# Fitting a helical minibinder to a MoaD family protein

The chosen site on this MoaD family protein from Eubacteriales posed a familiar chemical problem. Its strands and loops mixed greasy side chains with polar groups, and a 65-residue binder had to cover the former without leaving the latter stripped of water and unpaired.

Target: MRNSRSWVCKMPRGGWLGMMGLNEGKDSMVTISVVFQGNYRLLTGQGRVEIQLPQGSSVNDLIAYLADRYGGDLRDQLIDPGTGKVWSLMALAVNGKILNSVEKFSLILKTGDEVLFLPPALGG

Starting binder: PSEEEREFYLRILEQAVAMYRVLLEYRGDEDSREEIKEQIYEYMKDVLGDEEVAEYLFQLFKALV

Folding the sequences together gives this model.
């Protein structure tokens, strides 16, 4: 089961993890609950959705996933098309706690985390 | 403060009120009001980078909610 030749693959991990994936493939995913209220609910057509992401995924990875899945007006609300990054005043909460700045969006998500998108700052 | 600074402060104030309303509805619990306000204060401090301005805007925010 442990393939002793596989330690050559440990440094380039793709092949080794692929061979071992038969055993723990299910545990390589996390399930995140996303809550959409206000305009976000209108843009997605959903009040809540469960999202599966690879283990080790961050809030940034979740945002990228949502932008791709829903596209259109939601993508434009999440991603600055000029920079390709989340808007600098993007606001959200994880488990009811506001992430104070976009630099904290590197936070790694785990199964059972709940993400609520908050209203962004309105333009003048 | 310049007019651009005042406009930015107003945008942050409006965002704070909207965030409060969304979070309160999400929590569904009036007992969470003070915790939510505390989190919004911390958010204001981080976004504004100036604790005196954040304190001033936070007092205005509290009067609005």
């Amino acid at each position: 089961m442990r393939n002793s030749r596989s330690w050559v693959c440990k440094m380039p991990r793709g092949g080794w993890l692929g061979m071992m994936g038969l055993n723990e493939g299910k545990d390589s995913m996390v399930t995140i609950s996303v809550v959409f209220q206000g305009n976000y609910r209108l843009l997605t057509g959903q009040g809540r959705v469960e999202i599966q992401l690879p283990q080790g995924s961050s809030v940034n990875d979740l945002i990228a996933y949502l932008a791709d899945r829903y596209g259109g007006d939601l993508r434009d609300q999440l991603i600055d098309p000029g920079t390709g990054k989340v808007w600098s005043l993007m606001a959200l909460a994880v488990n009811g706690k506001i992430l104070n700045s976009v630099e904290k969006f590197s936070l790694i998500l785990k199964t059972g985390d709940e993400v609520l998108f908050l209203p962004p700052a309105l333009g003048g | 403060p310049s007019e651009e600074e005042r406009e930015f402060y107003l945008r942050i104030l409006e965002q704070a009120v909207a965030m409060y309303r969304v979070l309160l509805e999400y929590r569904g619990d009036e007992d969470s009001r003070e915790e939510i306000k505390e989190q919004i204060y911390e958010y204001m401090k981080d976004v504004l980078g100036d604790e005196e301005v954040a304190e001033y805007l936070f007092q205005l925010f509290k009067a609005l909610v």

All structures and binding changes here were computed by a predictive model, not measured. Each mutant was built on the working design, the best so far, and compared with it.

## p.Tyr26Gln

Binder Tyr26, in helix 1, lay against target Val35, Glu114 and Leu116 and hydrogen-bonded to Glu114. Against the target, the mutant was predicted to perform worse than the working design. Gln26 retained only Leu116, suggesting that the ring supplied both coverage and the reach to Glu114.

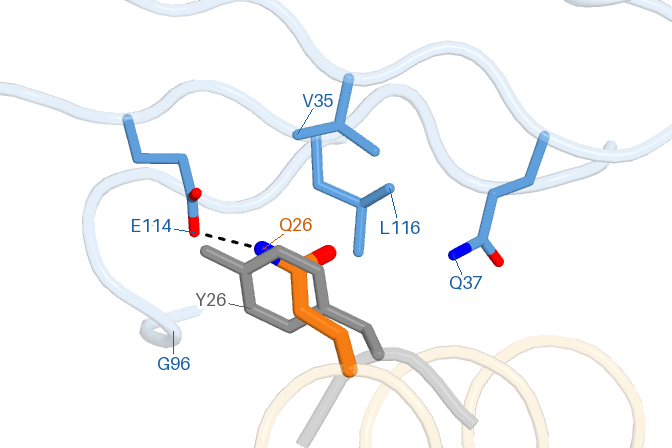
p.Tyr26Gln near target Val35, Glu114 and Leu116, with the old side chain gray, the new one orange and target residues blue. Each close-up shows one of several predicted models, with close polar atoms joined by dashes; the text follows the consensus of the predictions, so the two can differ.

## p.Met19Tyr

Binder Met19, in helix 1, touched target Ala91, Ile98 and Leu118. With tyrosine there, predicted affinity fell sharply. Tyr19 exchanged Ile98 for Pro119, and binder Tyr43 also lost Ile98. A rigid ring probably fitted poorly where a flexible chain had settled.

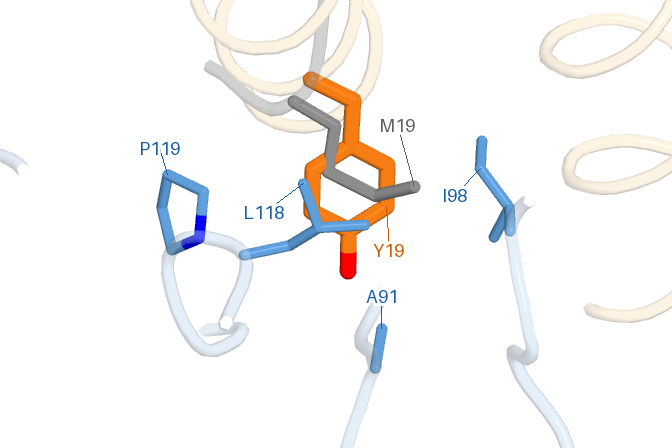
p.Met19Tyr among target Ala91, Ile98, Leu118 and Pro119.

## p.Glu14Arg, p.Glu42Asp and p.Tyr43Trp

Binder Glu14 grazed target Leu122; in helix 2, Glu42 grazed target Asn100 and Tyr43 rested on Ile98 and Asn100. Together, the mutations helped predicted binding, and this became the working design. Arg14 brushed target Gly124, Asp42 and Trp43 kept their predecessors' partners, and binder Gln15 gained a hydrogen bond to the target's Ala121 backbone. The larger indole may have helped, but no mutation could be credited alone.

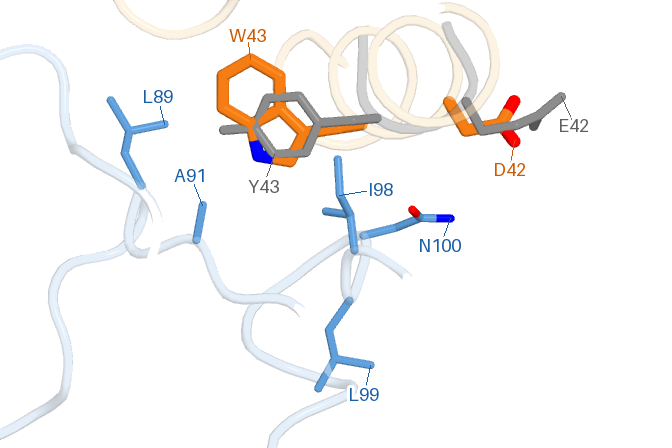
p.Tyr43Trp and p.Glu42Asp near target Ile98 and Asn100.

## p.Val22Ala

Binder Val22, in helix 1, contacted target Gln37, Leu116, Leu118 and Pro119. Alanine neither helped nor hurt computed binding, and valine stayed. Ala22 touched only Pro119, so the other contacts apparently contributed little.

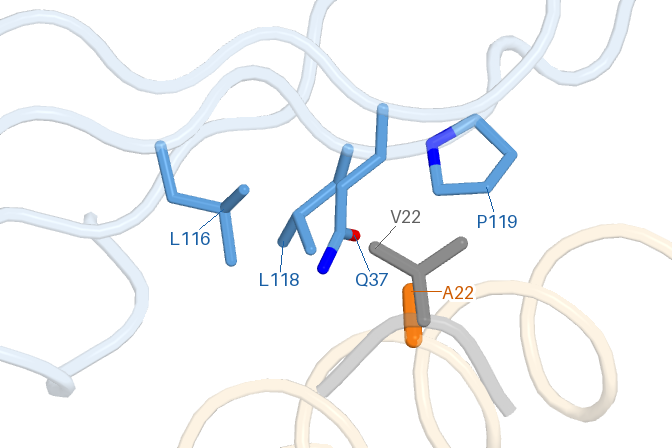
p.Val22Ala facing target Gln37, Leu116, Leu118 and Pro119.

## p.Leu23Phe

Binder Leu23, in helix 1, met target Ile98 and Leu118. Modelled in complex, the mutant seemed a stronger binder and became the working design. Phe23 left Leu118 but spanned Ala93, Gly96, Ile98 and Leu116. A flat ring probably covered this patch well enough to outweigh losses nearby, including binder Arg27's hydrogen bond to the target's Gly96 backbone.

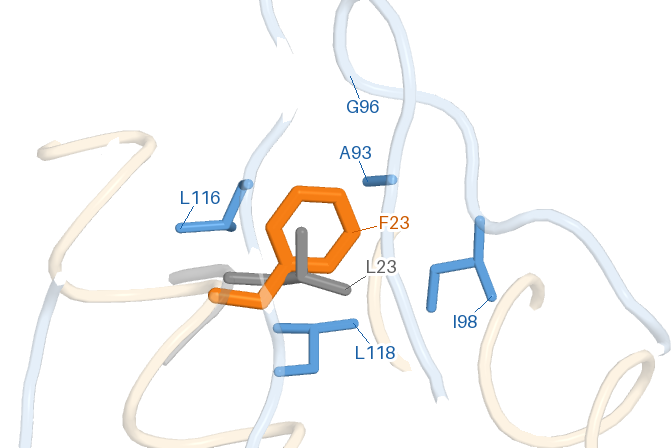
p.Leu23Phe beside target Ala93, Gly96, Ile98, Leu116 and Leu118.

## p.Ala18Thr

Binder Ala18, in helix 1, sat against target Pro119. Threonine compromised the predicted affinity. Thr18 only skimmed Pro119 and Ala121, while binder Trp43 traded target Ile98 for Ala91. The branched side chain may have hindered a close approach.

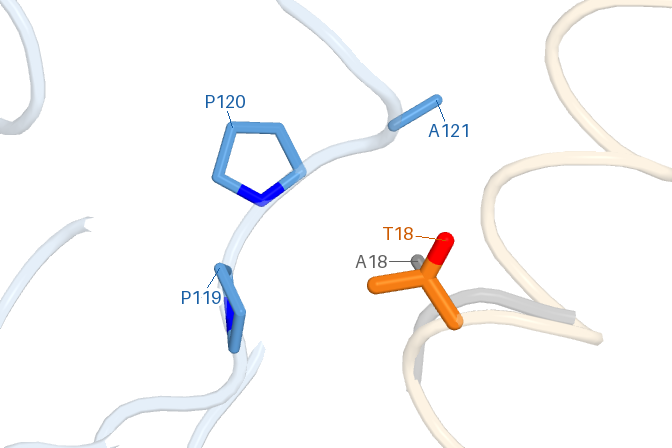
p.Ala18Thr beside target Pro119, Pro120 and Ala121.

## p.Val22Ile

Binder Val22 now touched target Leu118 and Pro119. The isoleucine mutant was predicted to perform worse than the working design. Ile22 kept the same partners and contacts were gained elsewhere, leaving the decline unexplained. Since alanine had been tolerated, space may have been limited.

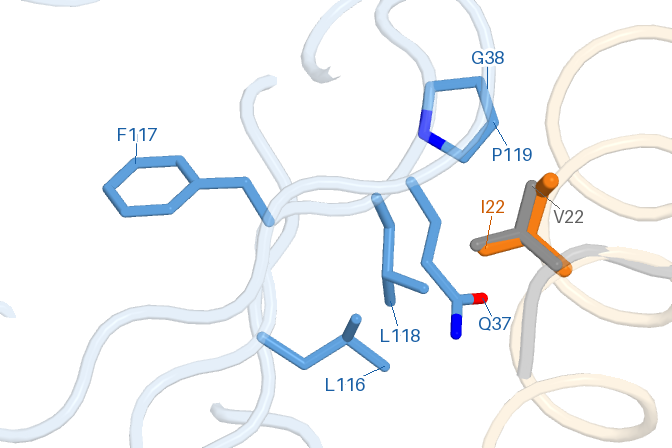
p.Val22Ile near target Leu116, Leu118 and Pro119.

## p.Gln15Met, p.Met19Asp and p.Tyr26Lys

Binder Gln15 touched target Pro120 and hydrogen-bonded to the Leu89 and Pro119 backbones. Met19 covered target Ala91 and Leu118, and Tyr26 held Val35, Glu114 and Leu116. With all three replaced, predicted affinity fell steeply. The binder could not be placed reliably, so new contacts were unknown. Removing hydrogen-bonding groups and bringing charges to greasy surface were plausible, inseparable causes.

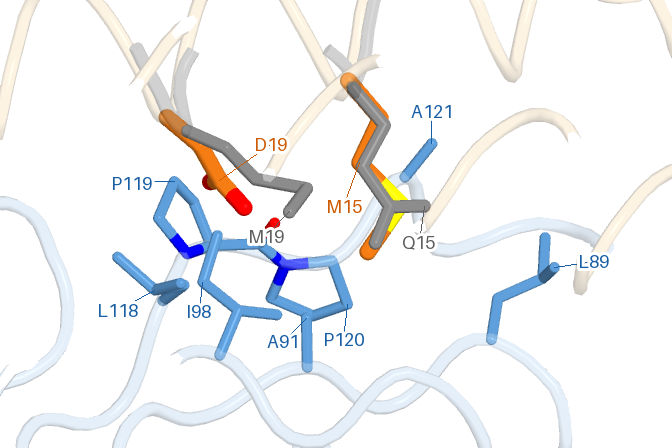
p.Met19Asp and p.Gln15Met laid onto the earlier design's pose, near target Leu89, Ala91, Leu118 and Pro119.

## p.Asp42Asn

Binder Asp42 lay just within reach of target Asn100. Asparagine left predicted binding essentially unchanged, and aspartate stayed. Asn42 made equally marginal contact, suggesting that charge mattered little at this edge.

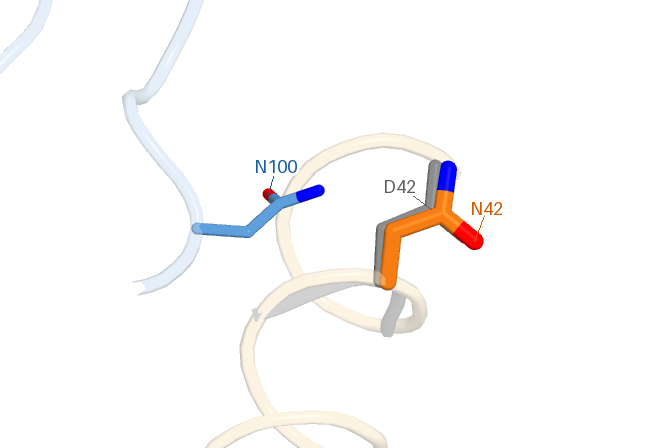
p.Asp42Asn near target Asn100.

## p.Val47Gln

Binder Val47, in helix 2, leaned on target Leu89. Glutamine helped computed binding and joined the working design. Gln47 kept Leu89 and hydrogen-bonded to the target's Asn100 backbone, while binder Met19 regained Ile98. The longer side chain apparently preserved packing while delivering an amide to a polar partner.

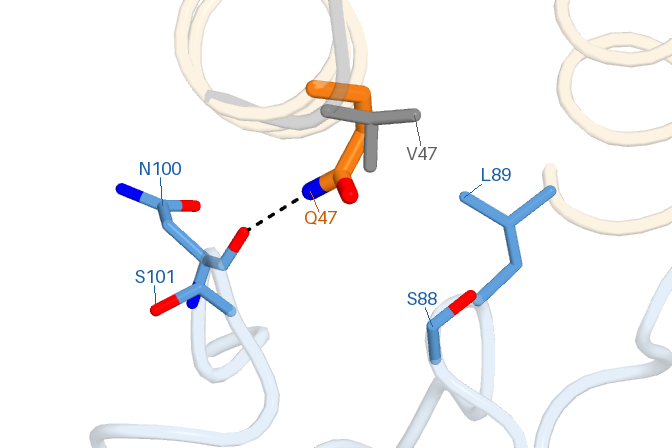
p.Val47Gln near target Leu89 and Asn100.

## p.Arg11Phe

Binder Arg11, in helix 1, lay along target Leu89 and Ala121. In the model, the mutant seemed a far weaker binder. Phe11 added Leu122 and Gly123, but binder Ile12 lost target Leu89, and Gln15 lost Pro120 and its bond to the Leu89 backbone. The ring probably gained contacts at its neighbours' expense.

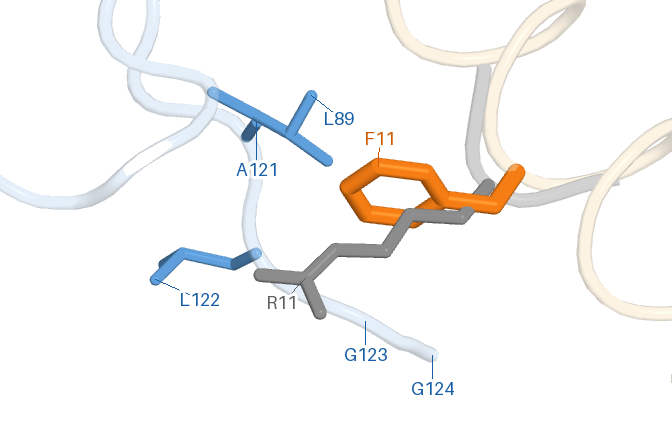
p.Arg11Phe beside target Leu89, Ala121, Leu122 and Gly123.

## p.Arg11Lys, p.Phe23Leu and p.Glu25Leu

Binder Arg11 touched target Leu89 and Ala121, Phe23 covered the patch around target Gly96, and Glu25 met target Gln37. Introduced together, the mutations lowered expected affinity. Lys11 kept arginine's partners, Leu23 reverted to Ile98 and Leu118, and Leu25 had no lasting contact. Losing the ring fitted the earlier result at position 23, though the other mutations could have contributed.

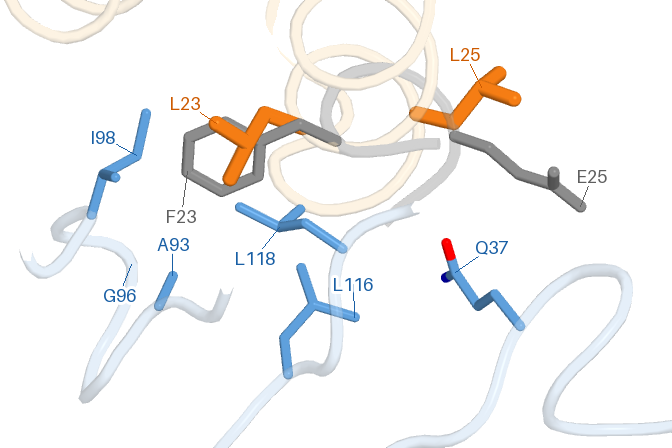
p.Phe23Leu and p.Glu25Leu near target Gln37, Gly96, Ile98 and Leu118.

## p.Phe8Ala, p.Arg14Lys and p.Phe23Ile

Binder Phe8 rested on target Leu89, Arg14 brushed Ala121 and Gly124, and Phe23 spanned Ala93, Gly96, Ile98 and Leu116. The mutant was predicted to perform far worse than the working design. Ala8 and Lys14 made no steady contact, Ile23 reached only Ile98 and Leu118, and binder Arg11 and Ile12 lost their hold. Uncovering both patches probably contributed.

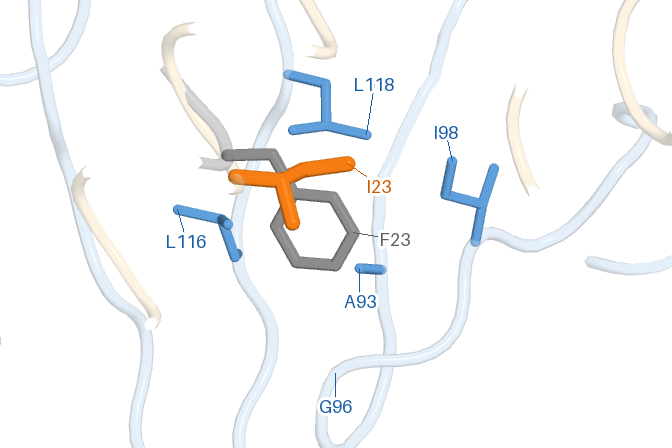
p.Phe23Ile beside target Ala93, Gly96, Ile98, Leu116 and Leu118.

## p.Arg11Trp, p.Trp43Gln and p.Gln47Leu

Binder Arg11 and Gln47 shared target Leu89, Gln47 bonded to the Asn100 backbone, and Trp43 covered Ile98 and Asn100. With these mutations, computed affinity dropped greatly. Gln43 kept tryptophan's partners, but Trp11 moved to Gly123 and Leu47, unable to form the hydrogen bond, to Leu122. Binder Ile12 and Gln15 suffered as they had with Phe11, suggesting similar disruption without isolating it.

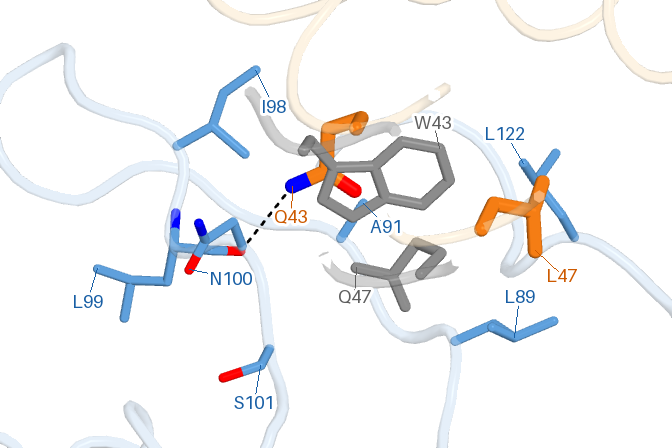
p.Trp43Gln and p.Gln47Leu near target Leu89, Ile98, Asn100 and Leu122.

## p.Phe23Asn

Binder Phe23 lay across target Ala93, Gly96, Ile98 and Leu116. Asparagine hurt predicted binding severely. No dependable placement of the binder emerged; a short polar amide presumably could not replace the ring on this nonpolar surface.

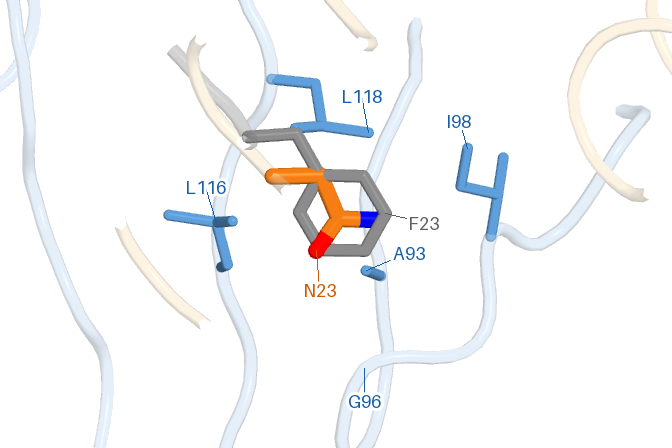
p.Phe23Asn near target Ala93, Gly96, Ile98 and Leu116.

## p.Arg14Gln, p.Phe23Leu and p.Gln39Asp

Binder Arg14 skimmed target Ala121 and Gly124, and Phe23 covered its patch. In helix 2, Gln39 touched target Lys97 and Ile98 and hydrogen-bonded to the Gly96 and Ile98 backbones. The combination hurt computed binding. Gln14 had no steady partner, Leu23 again retreated to Ile98 and Leu118, and Asp39 lost the Gly96 bond. Binder Met19 also lost target Ala91 and Ile98. Reduced coverage was a likely cause, though not attributable to one mutation.

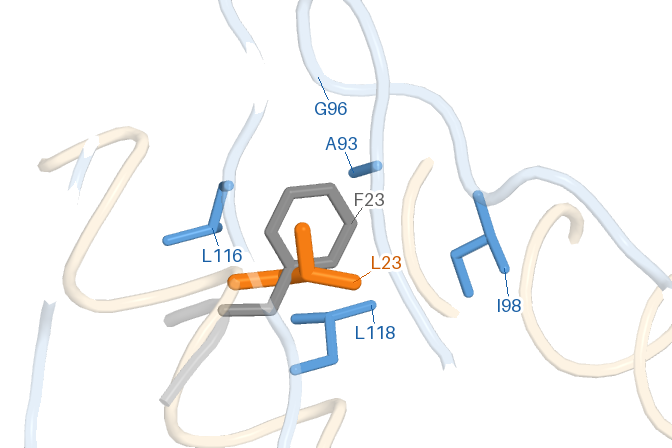
p.Phe23Leu beside target Ala93, Gly96, Ile98, Leu116 and Leu118.

## The resulting design

The best design carried p.Glu14Arg, p.Leu23Phe, p.Glu42Asp, p.Tyr43Trp and p.Val47Gln. It had a confidently modelled interface and was predicted to bind far better than the starting design.

Final binder: PSEEEREFYLRILRQAVAMYRVFLEYRGDEDSREEIKEQIYDWMKDQLGDEEVAEYLFQLFKALV

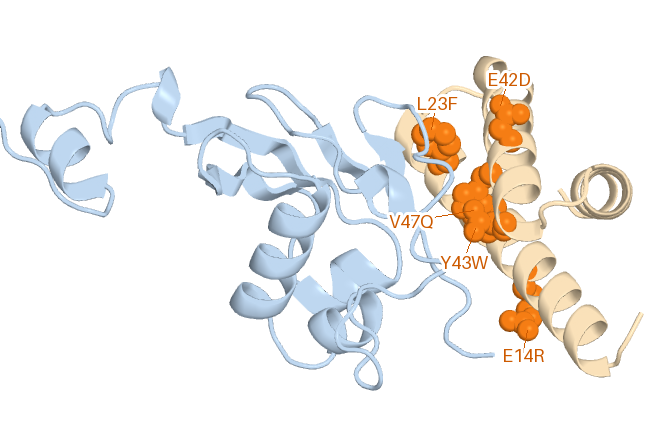
The whole final complex, with the target pale blue, the binder pale orange and side chains that differ from the start as orange spheres.

## What this target wants from a binder

Over the target's strands and adjoining loops, the predictions favored phenylalanine at binder position 23, flexible methionine at 19, and tyrosine at 26, reaching target Glu114. Near target Pro119, they favored small side chains: alanine at 18, and valine or alanine at 22.

Glutamine at 47 supplied a hydrogen bond to the target's backbone. Gln15 and Gln39 did likewise, while Phe8 covered target Leu89 and Trp43 covered Ile98, although these residues were changed only in combinations. Position 42 accepted either aspartate or asparagine.

The predictions argued against an aromatic ring in place of Arg11 or Met19, added bulk at 18 or 22, and short polar side chains at 23 or 26. Extra contacts at one position were no guarantee of better predicted binding, especially when neighbouring residues lost theirs.